Biochemist: How does a binder grip a site made largely of loops, where methionines and a proline lie beside glycines that offer little but backbone? That is the problem posed by this MoaD/ThiS family protein from Thermoleophilia.

The target sequence is: MGKLVRRTLGGDKIVAEWAPEDPESLRAASDALRREVDAGYVAMHGGEGRNEPVDELPADAEVVILTMPMGGG

The starting nanobody is: QVQLVESGGGLVQAGGSLRLSCAASGSTSGIKVMGWYRQAPGKQRELVALIARDGETEYGDFVKGRFTISRGNAKNTVYLQMNSLSVEDTAVYYCAAFAVLTALRVTPYWGQGTQVTVSS

Folding the sequences together gives this model.
Amino acid sequence: MGKLVRRTLGGDKIVAEWAPEDPESLRAASDALRREVDAGYVAMHGGEGRNEPVDELPADAEVVILTMPMGGG
Amino acid sequence: QVQLVESGGGLVQAGGSLRLSCAASGSTSGIKVMGWYRQAPGKQRELVALIARDGETEYGDFVKGRFTISRGNAKNTVYLQMNSLSVEDTAVYYCAAFAVLTALRVTPYWGQGTQVTVSS
């Protein structure tokens, strides 16, 4: 079971979930990922120490993290 | 490169409203997120609002529903409607734009700032 999570200032928000063996859930999650990236969110593999960008939905990943780019002053 | 031009700042009485505008020009094709930051004297620059291409927004905690960010039709103009202003909102407001090239290459651009002064 995988999830696509938008990490916001107000907390984490699940955008999509998928099961690796369920093609419809994979298609829906892939469409969601594409929309988020097109909107300006940066998609990365979740997990400790990971800093890997995501172009396609990784079907066997447990989590993909979306963040809005932010600048510090 | 990208140039950001702010307008709409000024002096306003507490309880009043202002509308800030910012237009991006130049090499704008990679800009996906725009927004506003502010900096008061002696304080660090802080997030006011951000808006993504799809209209999703994030606001700093202090906004508490008083400000609304929006984006123009061409997506290269951003507005900040500021209502119920208080003296604590006095600051220089900076337009920001983020060019997202890859997950590892995000380039920030900043305007020169517009002063907002709220008198009691």
């Amino acid at each position: 079971m995988g999830k696509l999570v938008r990490r916001t200032l107000g907390g984490d928000k699940i955008v999509a979930e998928w099961a690796p063996e369920d093609p419809e859930s994979l298609r829906a999650a892939s469409d969601a990922l594409r929309r988020e990236v097109d909107a300006g969110y940066v998609a990365m593999h979740g997990g400790e120490g990971r800093n890997e960008p995501v172009d396609e939905l990784p079907a066997d990943a447990e989590v993909v993290i979306l963040t809005m780019p932010m600048g510090g002053g | 490169q990208v140039q950001l031009v702010e307008s709409g700042g000024g002096l306003v009485q507490a309880g009043g409203s202002l509308r800030l505008s910012c237009a991006a020009s130049g090499s704008t094709s990679g800009i996906k997120v725009m927004g506003w930051y502010r900096q008061a004297p002696g304080k660090q620059r802080e997030l006011v609002a951000l808006i993504a291409r799809d209209g999703e927004t994030e606001y700093g905690d202090f906004v508490k529903g008083r400000f609304t960010i929006s984006r123009g039709n061409a997506k290269n103009t951003v507005y900040l409607q500021m209502n119920s202003l208080s003296v604590e909102d006095t600051a220089v407001y900076y337009c920001a734009a983020f060019a997202v090239l890859t997950a590892l290459r995000v380039t920030p651009y900043w305007g020169q700032g517009t002063q907002v002064t709220v008198s009691s």

Structural biologist: It has to combine nonpolar packing with hydrogen bonds to the main chain. However plausible they sound, all the structures and binding effects here are computed, not measured.

Biochemist: The reference is the best design so far, initially the starting one. What does the binder substitution E58→N do?

Structural biologist: Predicted affinity falls sharply. E58, in CDR2, lies against target T8 and M68 and hydrogen-bonds to the backbone of target L9. The shorter, neutral asparagine may lose that bond, though the variant cannot be placed reliably.

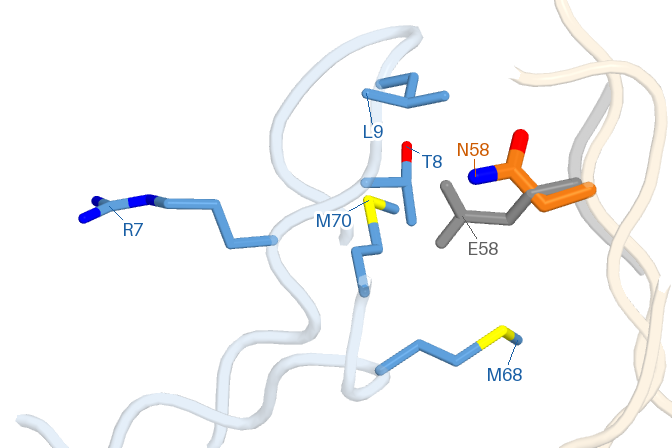
E58→N overlaid on the earlier pose near target T8, L9 and M68, with the old side chain gray, the new orange and target residues blue. In every panel, a dashed line is a polar contact in that particular model; only those that persist from model to model count as bonds in the text.

Biochemist: What about F98→I + V100→L, in CDR3?

Structural biologist: The pair underperforms in silico. Binder F98 covers target P69, M70 and G71, while V100 only grazes target G40, V42 and P69. Losing the ring may cost packing, but the new contacts are uncertain and neither substitution is isolated.

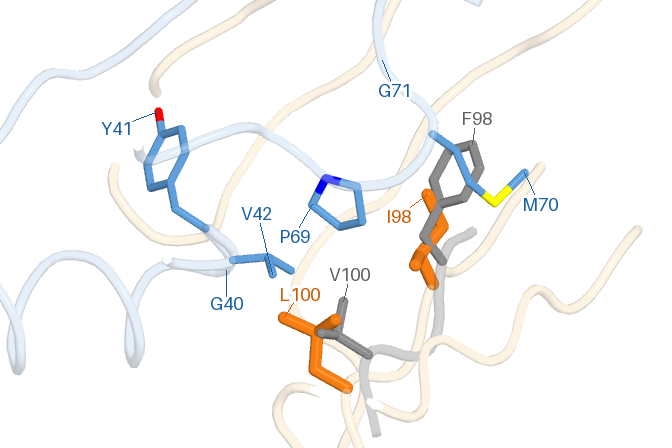
F98→I + V100→L beside target G40, V42 and P69 to G71.

Biochemist: And E58→V + V100→Y?

Structural biologist: That comes out far behind in the prediction, with no dependable binding geometry. Valine cannot reproduce glutamate's hydrogen bond to target L9, and tyrosine adds bulk and a hydroxyl near target V42. Either could contribute.

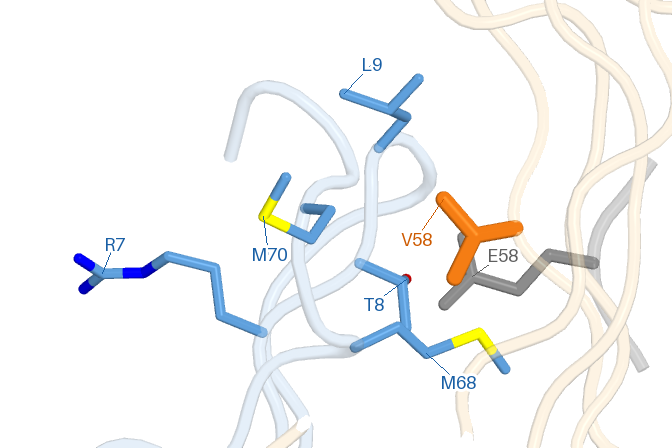
E58→V with target T8, L9, M68 and M70.

Biochemist: How does L50→F + F98→T fare?

Structural biologist: Predicted affinity falls. L50, in CDR2, rests against target M68 and M70. Phenylalanine might crowd those methionines, and threonine offers target P69 to G71 less surface than a ring, but the modelled complex is too uncertain to confirm either.

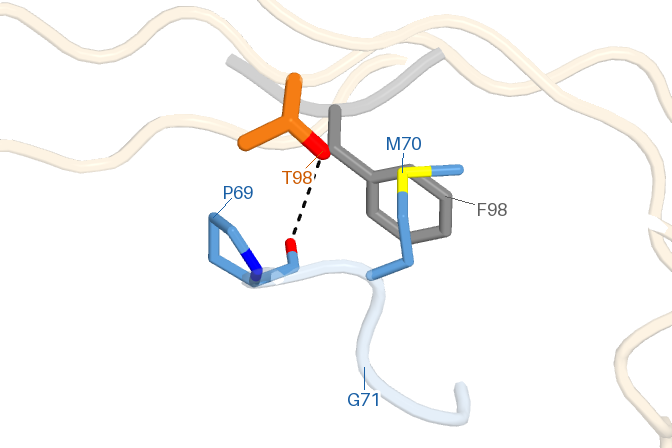
F98→T beside target P69, M70 and G71.

Biochemist: What happens with E56→Y + F98→Y?

Structural biologist: It outperforms the start in silico and becomes the reference. In CDR2, position 56 trades a salt bridge with target R6 for packing against target T8, Y41 and M68. Binder Y98 keeps the ring's contacts and adds a hydrogen bond to the backbone of target G71, while framework R45 gains one to target G72. A hydroxyl suits exposed glycine backbone, but the gain belongs to the pair.

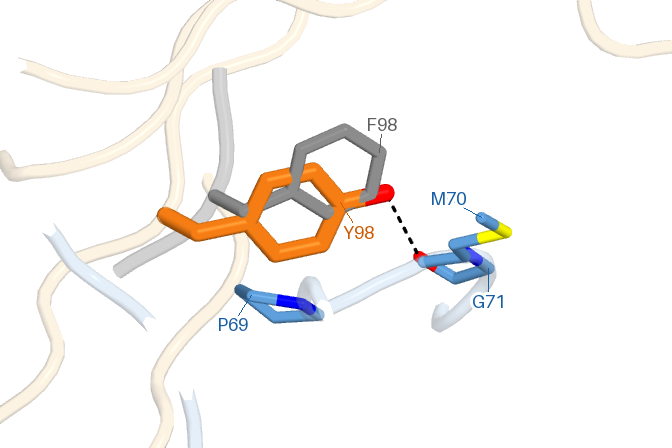
F98→Y beside target P69, M70 and G71.

Biochemist: With both tyrosines carried forward, what does D54→E + Y98→W do?

Structural biologist: It underperforms badly in silico. D54, in CDR2, forms a salt bridge with target R6 and touches target A39, with the target's acidic E36 nearby. A longer acid could upset that balance, and tryptophan is bulkier than tyrosine and lacks its hydroxyl. Where either new side chain settles is unclear.

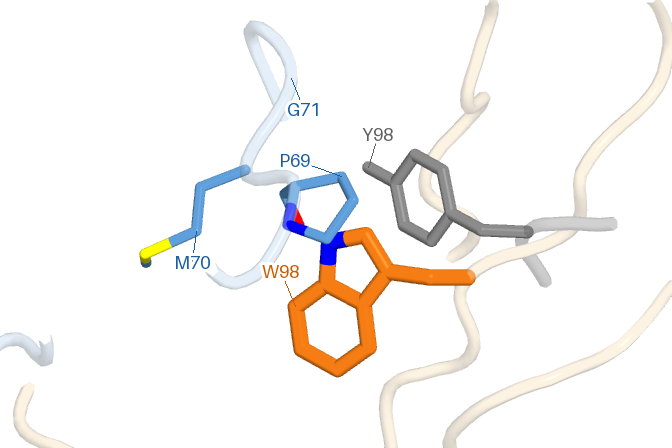
Y98→W with target P69, M70 and G71.

Biochemist: The next step is K32→R + L50→A. How does it compare?

Structural biologist: Predicted affinity falls steeply. In CDR1, position 32 exchanges a salt bridge with target D38 for packing and a hydrogen bond to that residue's backbone. Binder A50 still touches target M70 but no longer M68. Binder A52 also loses target Y41, and R45 its bond to target G72. Thinner coverage of the methionines is one possible cause.

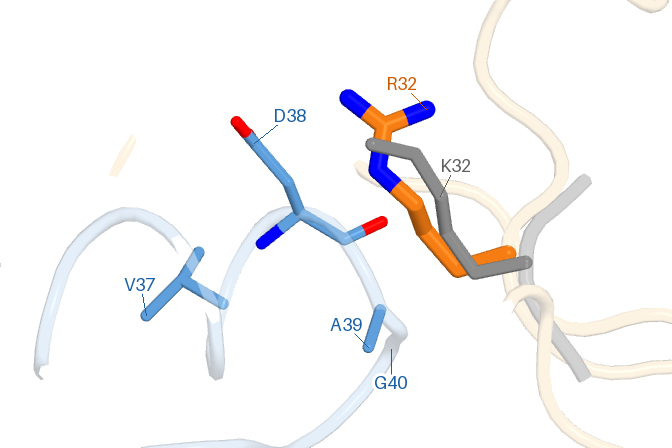
K32→R near target V37, D38, A39 and G40.

Biochemist: And E58→Q by itself?

Structural biologist: It comes out far behind in the prediction, and its placement is unresolved. Glutamine is about the size of glutamate, so reach alone seems insufficient. The charged carboxylate may be the better hydrogen-bond acceptor for the backbone of target L9.

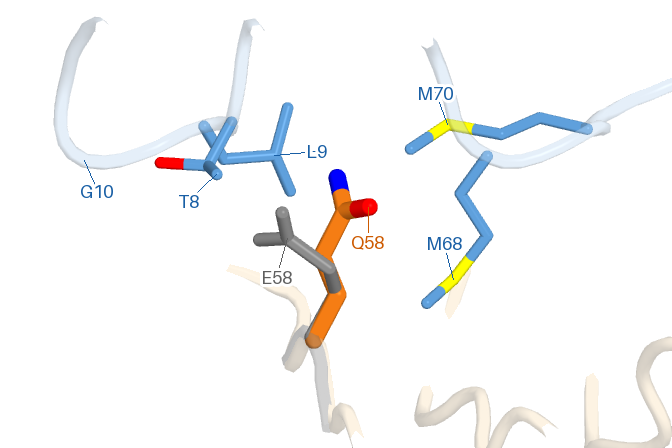
E58→Q overlaid on the earlier pose, near target T8, L9 and M68.

Biochemist: What about G55→D + V100→F?

Structural biologist: Predicted affinity rises, and both substitutions join the reference. Where valine barely reaches, binder F100 lies against target G40, Y41, V42 and P69. Binder K32 gains a hydrogen bond to the backbone of target V37, although R45 loses its bond to target G72. Binder position 55, in CDR2, makes no lasting contact before or after, so the ring is the more visible explanation, but its effect is not isolated.

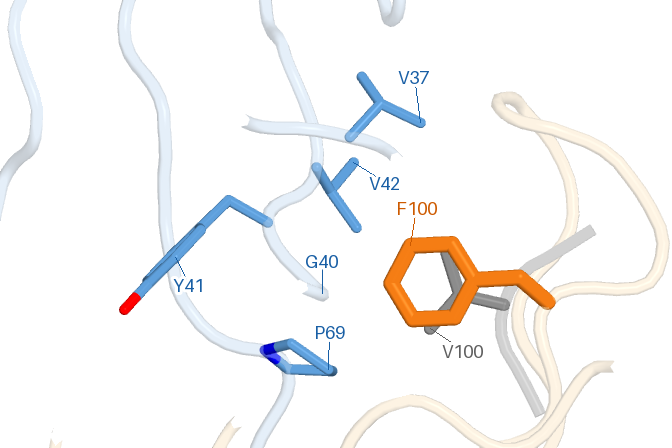
V100→F among target G40, Y41, V42 and P69.

Biochemist: What does E58→V do alone on this reference?

Structural biologist: It underperforms by a wide margin in silico. Here E58 touches target L9, M68 and M70 and keeps its backbone bond. Valine yields no trustworthy arrangement, which suggests that a small nonpolar group cannot replace that polar anchor.

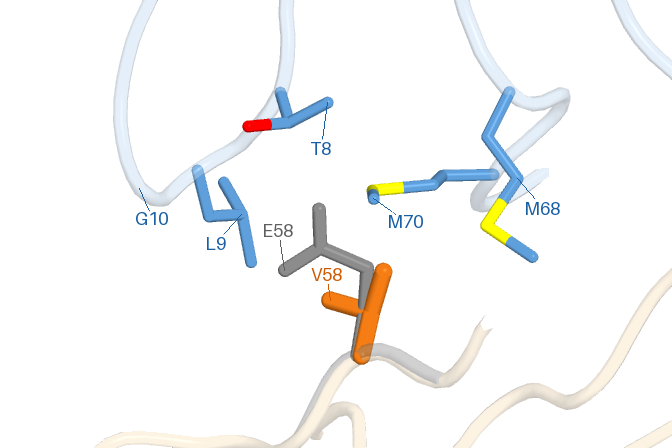
E58→V overlaid on the earlier pose, near target L9, M68 and M70.

Biochemist: And V33→A + F100→Y?

Structural biologist: The prediction puts it far behind. V33, in CDR1, sits against target G40, M68 and P69. Alanine could leave a gap there, while tyrosine at 100 could bury a hydroxyl without a partner. With no reliable structure, both remain guesses.

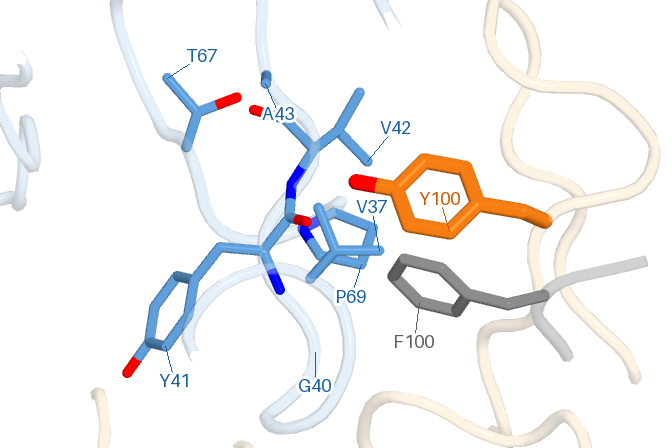
F100→Y overlaid on the earlier pose, near target G40, Y41, V42 and P69.

Biochemist: How does E58→N behave in the present background?

Structural biologist: Again predicted affinity falls sharply, and the binding mode is uncertain. The gains elsewhere apparently cannot compensate for removing the glutamate that reaches target L9.

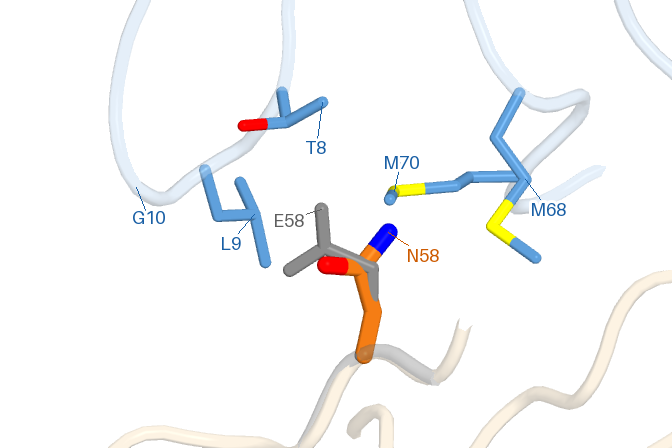
E58→N overlaid on the earlier pose, near target L9, G10 and M68.

Biochemist: What comes of K32→H + L50→V?

Structural biologist: It underperforms heavily in silico, without a convincing fit to inspect. Histidine may not reach the backbone of target V37 as lysine does, and valine may fall short of target M68 and M70.

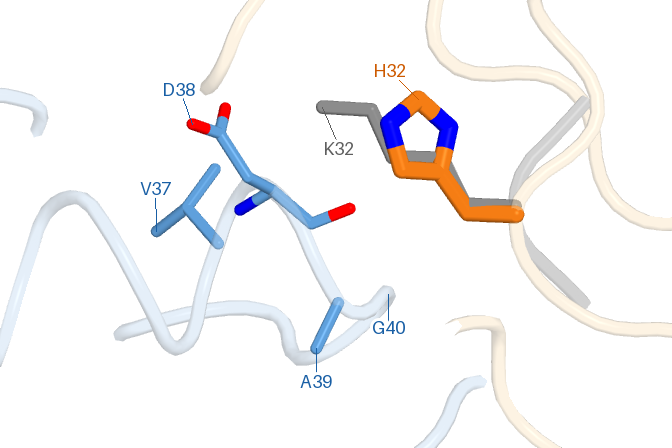
K32→H near target V37, D38, A39 and G40.

Biochemist: And Y56→F?

Structural biologist: It comes out ahead in the prediction and becomes the reference. Binder Y56 touches target T8 and M68, whereas F56 keeps only T8, so the contacts do not explain the gain. Perhaps the hydroxyl costs more to strip of water than it returns.

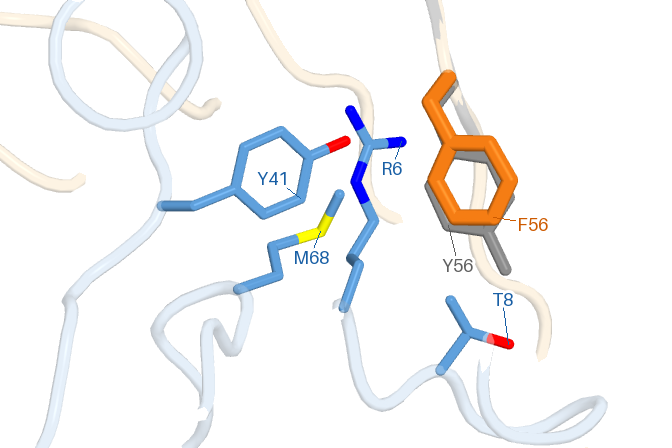
Y56→F with target R6, T8, Y41 and M68.

Biochemist: What does V33→I do?

Structural biologist: Predicted affinity falls. Isoleucine touches target G40, M68 and P69 just as valine does, so the contacts offer no clear cause. The extra carbon may crowd a space that is already filled.

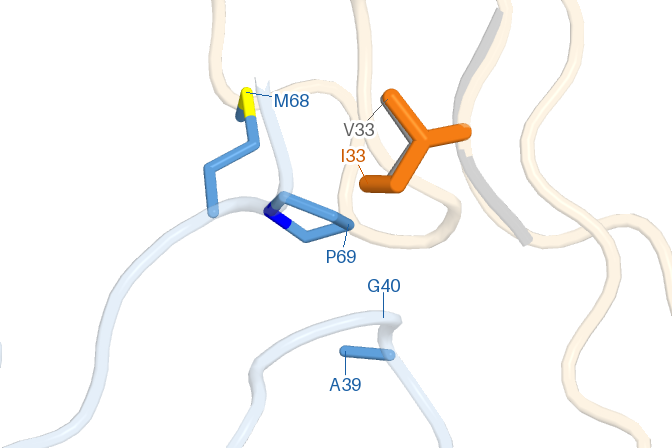
V33→I among target G40, M68 and P69.

Biochemist: How about L50→G + F100→L?

Structural biologist: This step lands far behind in the prediction. Binder G50 scarcely reaches target M68 and M70, and L100 keeps target G40 but gives up Y41, V42 and P69. Binder K32 also loses its backbone bond. Both nonpolar patches look underfilled, though their shares of the loss are unknown.

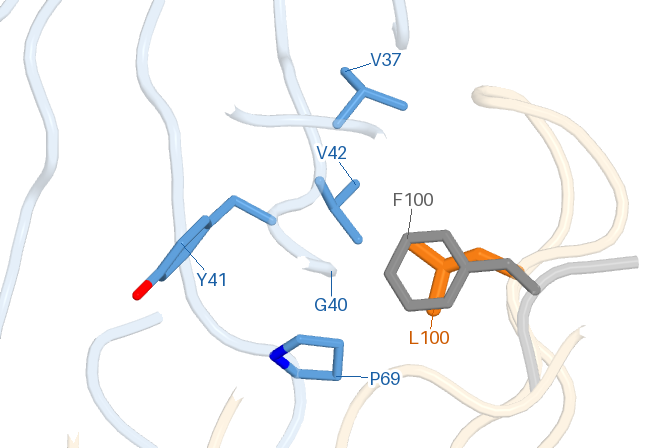
F100→L among target G40, Y41, V42 and P69.

Biochemist: What is the effect of Y98→P?

Structural biologist: There is a large fall in predicted affinity. Proline still touches target P69 and M70 but loses both packing and the hydrogen bond at target G71. The binder shifts, and its framework Y37 bonds to the backbone of target M70 instead of G71. The missing phenol and proline's constraint on the main chain could both matter.

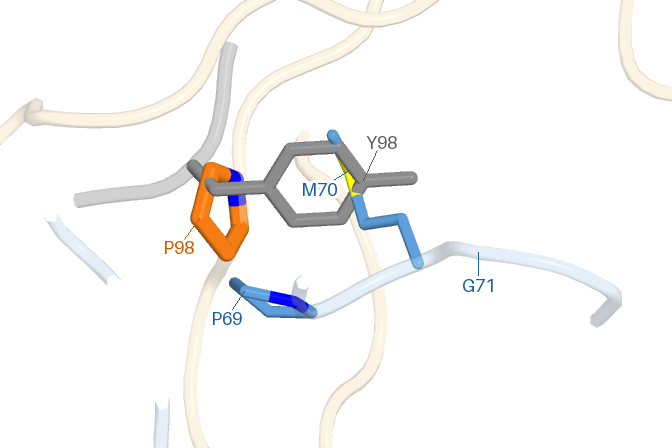
Y98→P beside target P69, M70 and G71.

Biochemist: And Y98→V + A103→V?

Structural biologist: In silico it underperforms severely, and its orientation is unsettled. Valine at 98 has no hydroxyl for target G71. A103, also in CDR3, touches target D55, where a branched side chain might fit less easily.

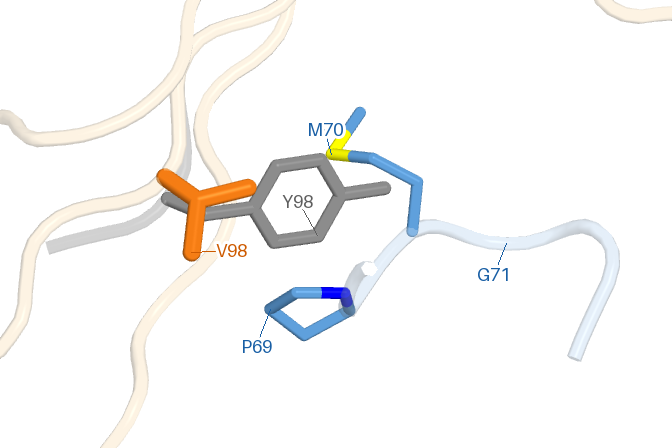
Y98→V beside target P69, M70 and G71.

Biochemist: What about A52→H, in CDR2?

Structural biologist: It comes out far behind in the prediction. Histidine keeps alanine's contact with target Y41, adds target M68 and hydrogen-bonds to the backbone of target G40, while binder K32 gains a salt bridge with target D38. However, binder V33 loses target M68, and binder Y37 lets go of target G71. The larger side chain seems to make its contacts at the expense of others.

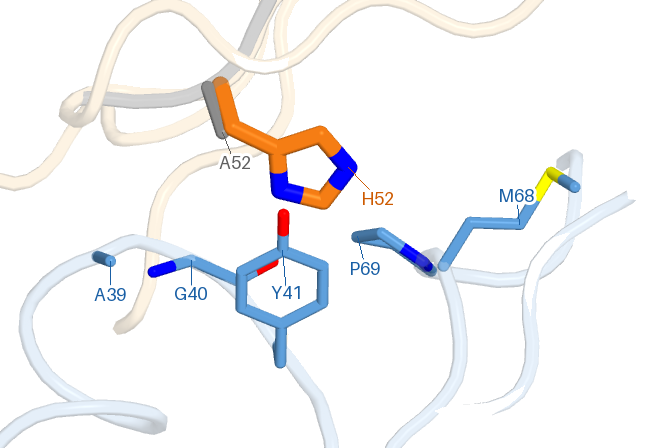
A52→H among target G40, Y41 and M68.

Biochemist: Which design is best overall?

Structural biologist: The one carrying G55→D + E56→F + F98→Y + V100→F, which far outperforms the start in silico and has a confidently predicted interface.

Its sequence is: QVQLVESGGGLVQAGGSLRLSCAASGSTSGIKVMGWYRQAPGKQRELVALIARDDFTEYGDFVKGRFTISRGNAKNTVYLQMNSLSVEDTAVYYCAAYAFLTALRVTPYWGQGTQVTVSS

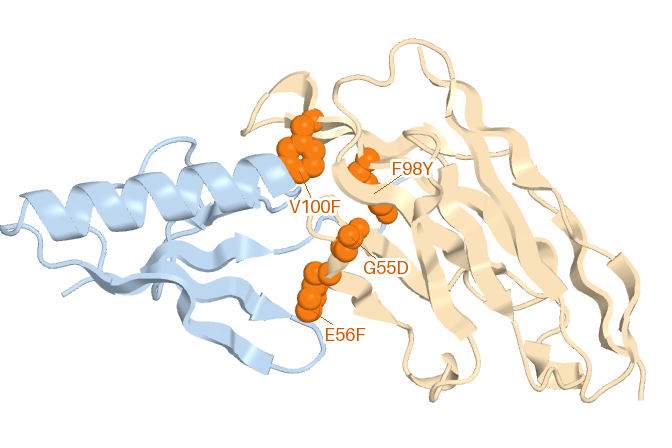
The whole final complex, with the target pale blue, the binder pale orange and side chains that differ from the start as orange spheres.

Biochemist: So what does this target want from a binder?

Structural biologist: The predictions favor hydrogen bonds to its backbone, surrounded by closely fitted nonpolar groups. On the binder, that means glutamate at 58 for target L9, tyrosine at 98 for target P69 to G71, and phenylalanine at 56 beside target T8. On the less direct evidence of paired substitutions, they also favor phenylalanine at 100 over target G40 to V42 and P69, leucine at 50 against the methionines, lysine at 32 near target V37 and D38, and aspartate at 54 opposite target R6.

They disfavor replacing binder E58, even with glutamine, and putting proline at 98. Variants that shrink L50, or put tryptophan or a small side chain at 98, also fall behind, though always alongside another substitution. Binder V33 and A52 are best left small, since added bulk there lowers predicted affinity even when it makes new contacts.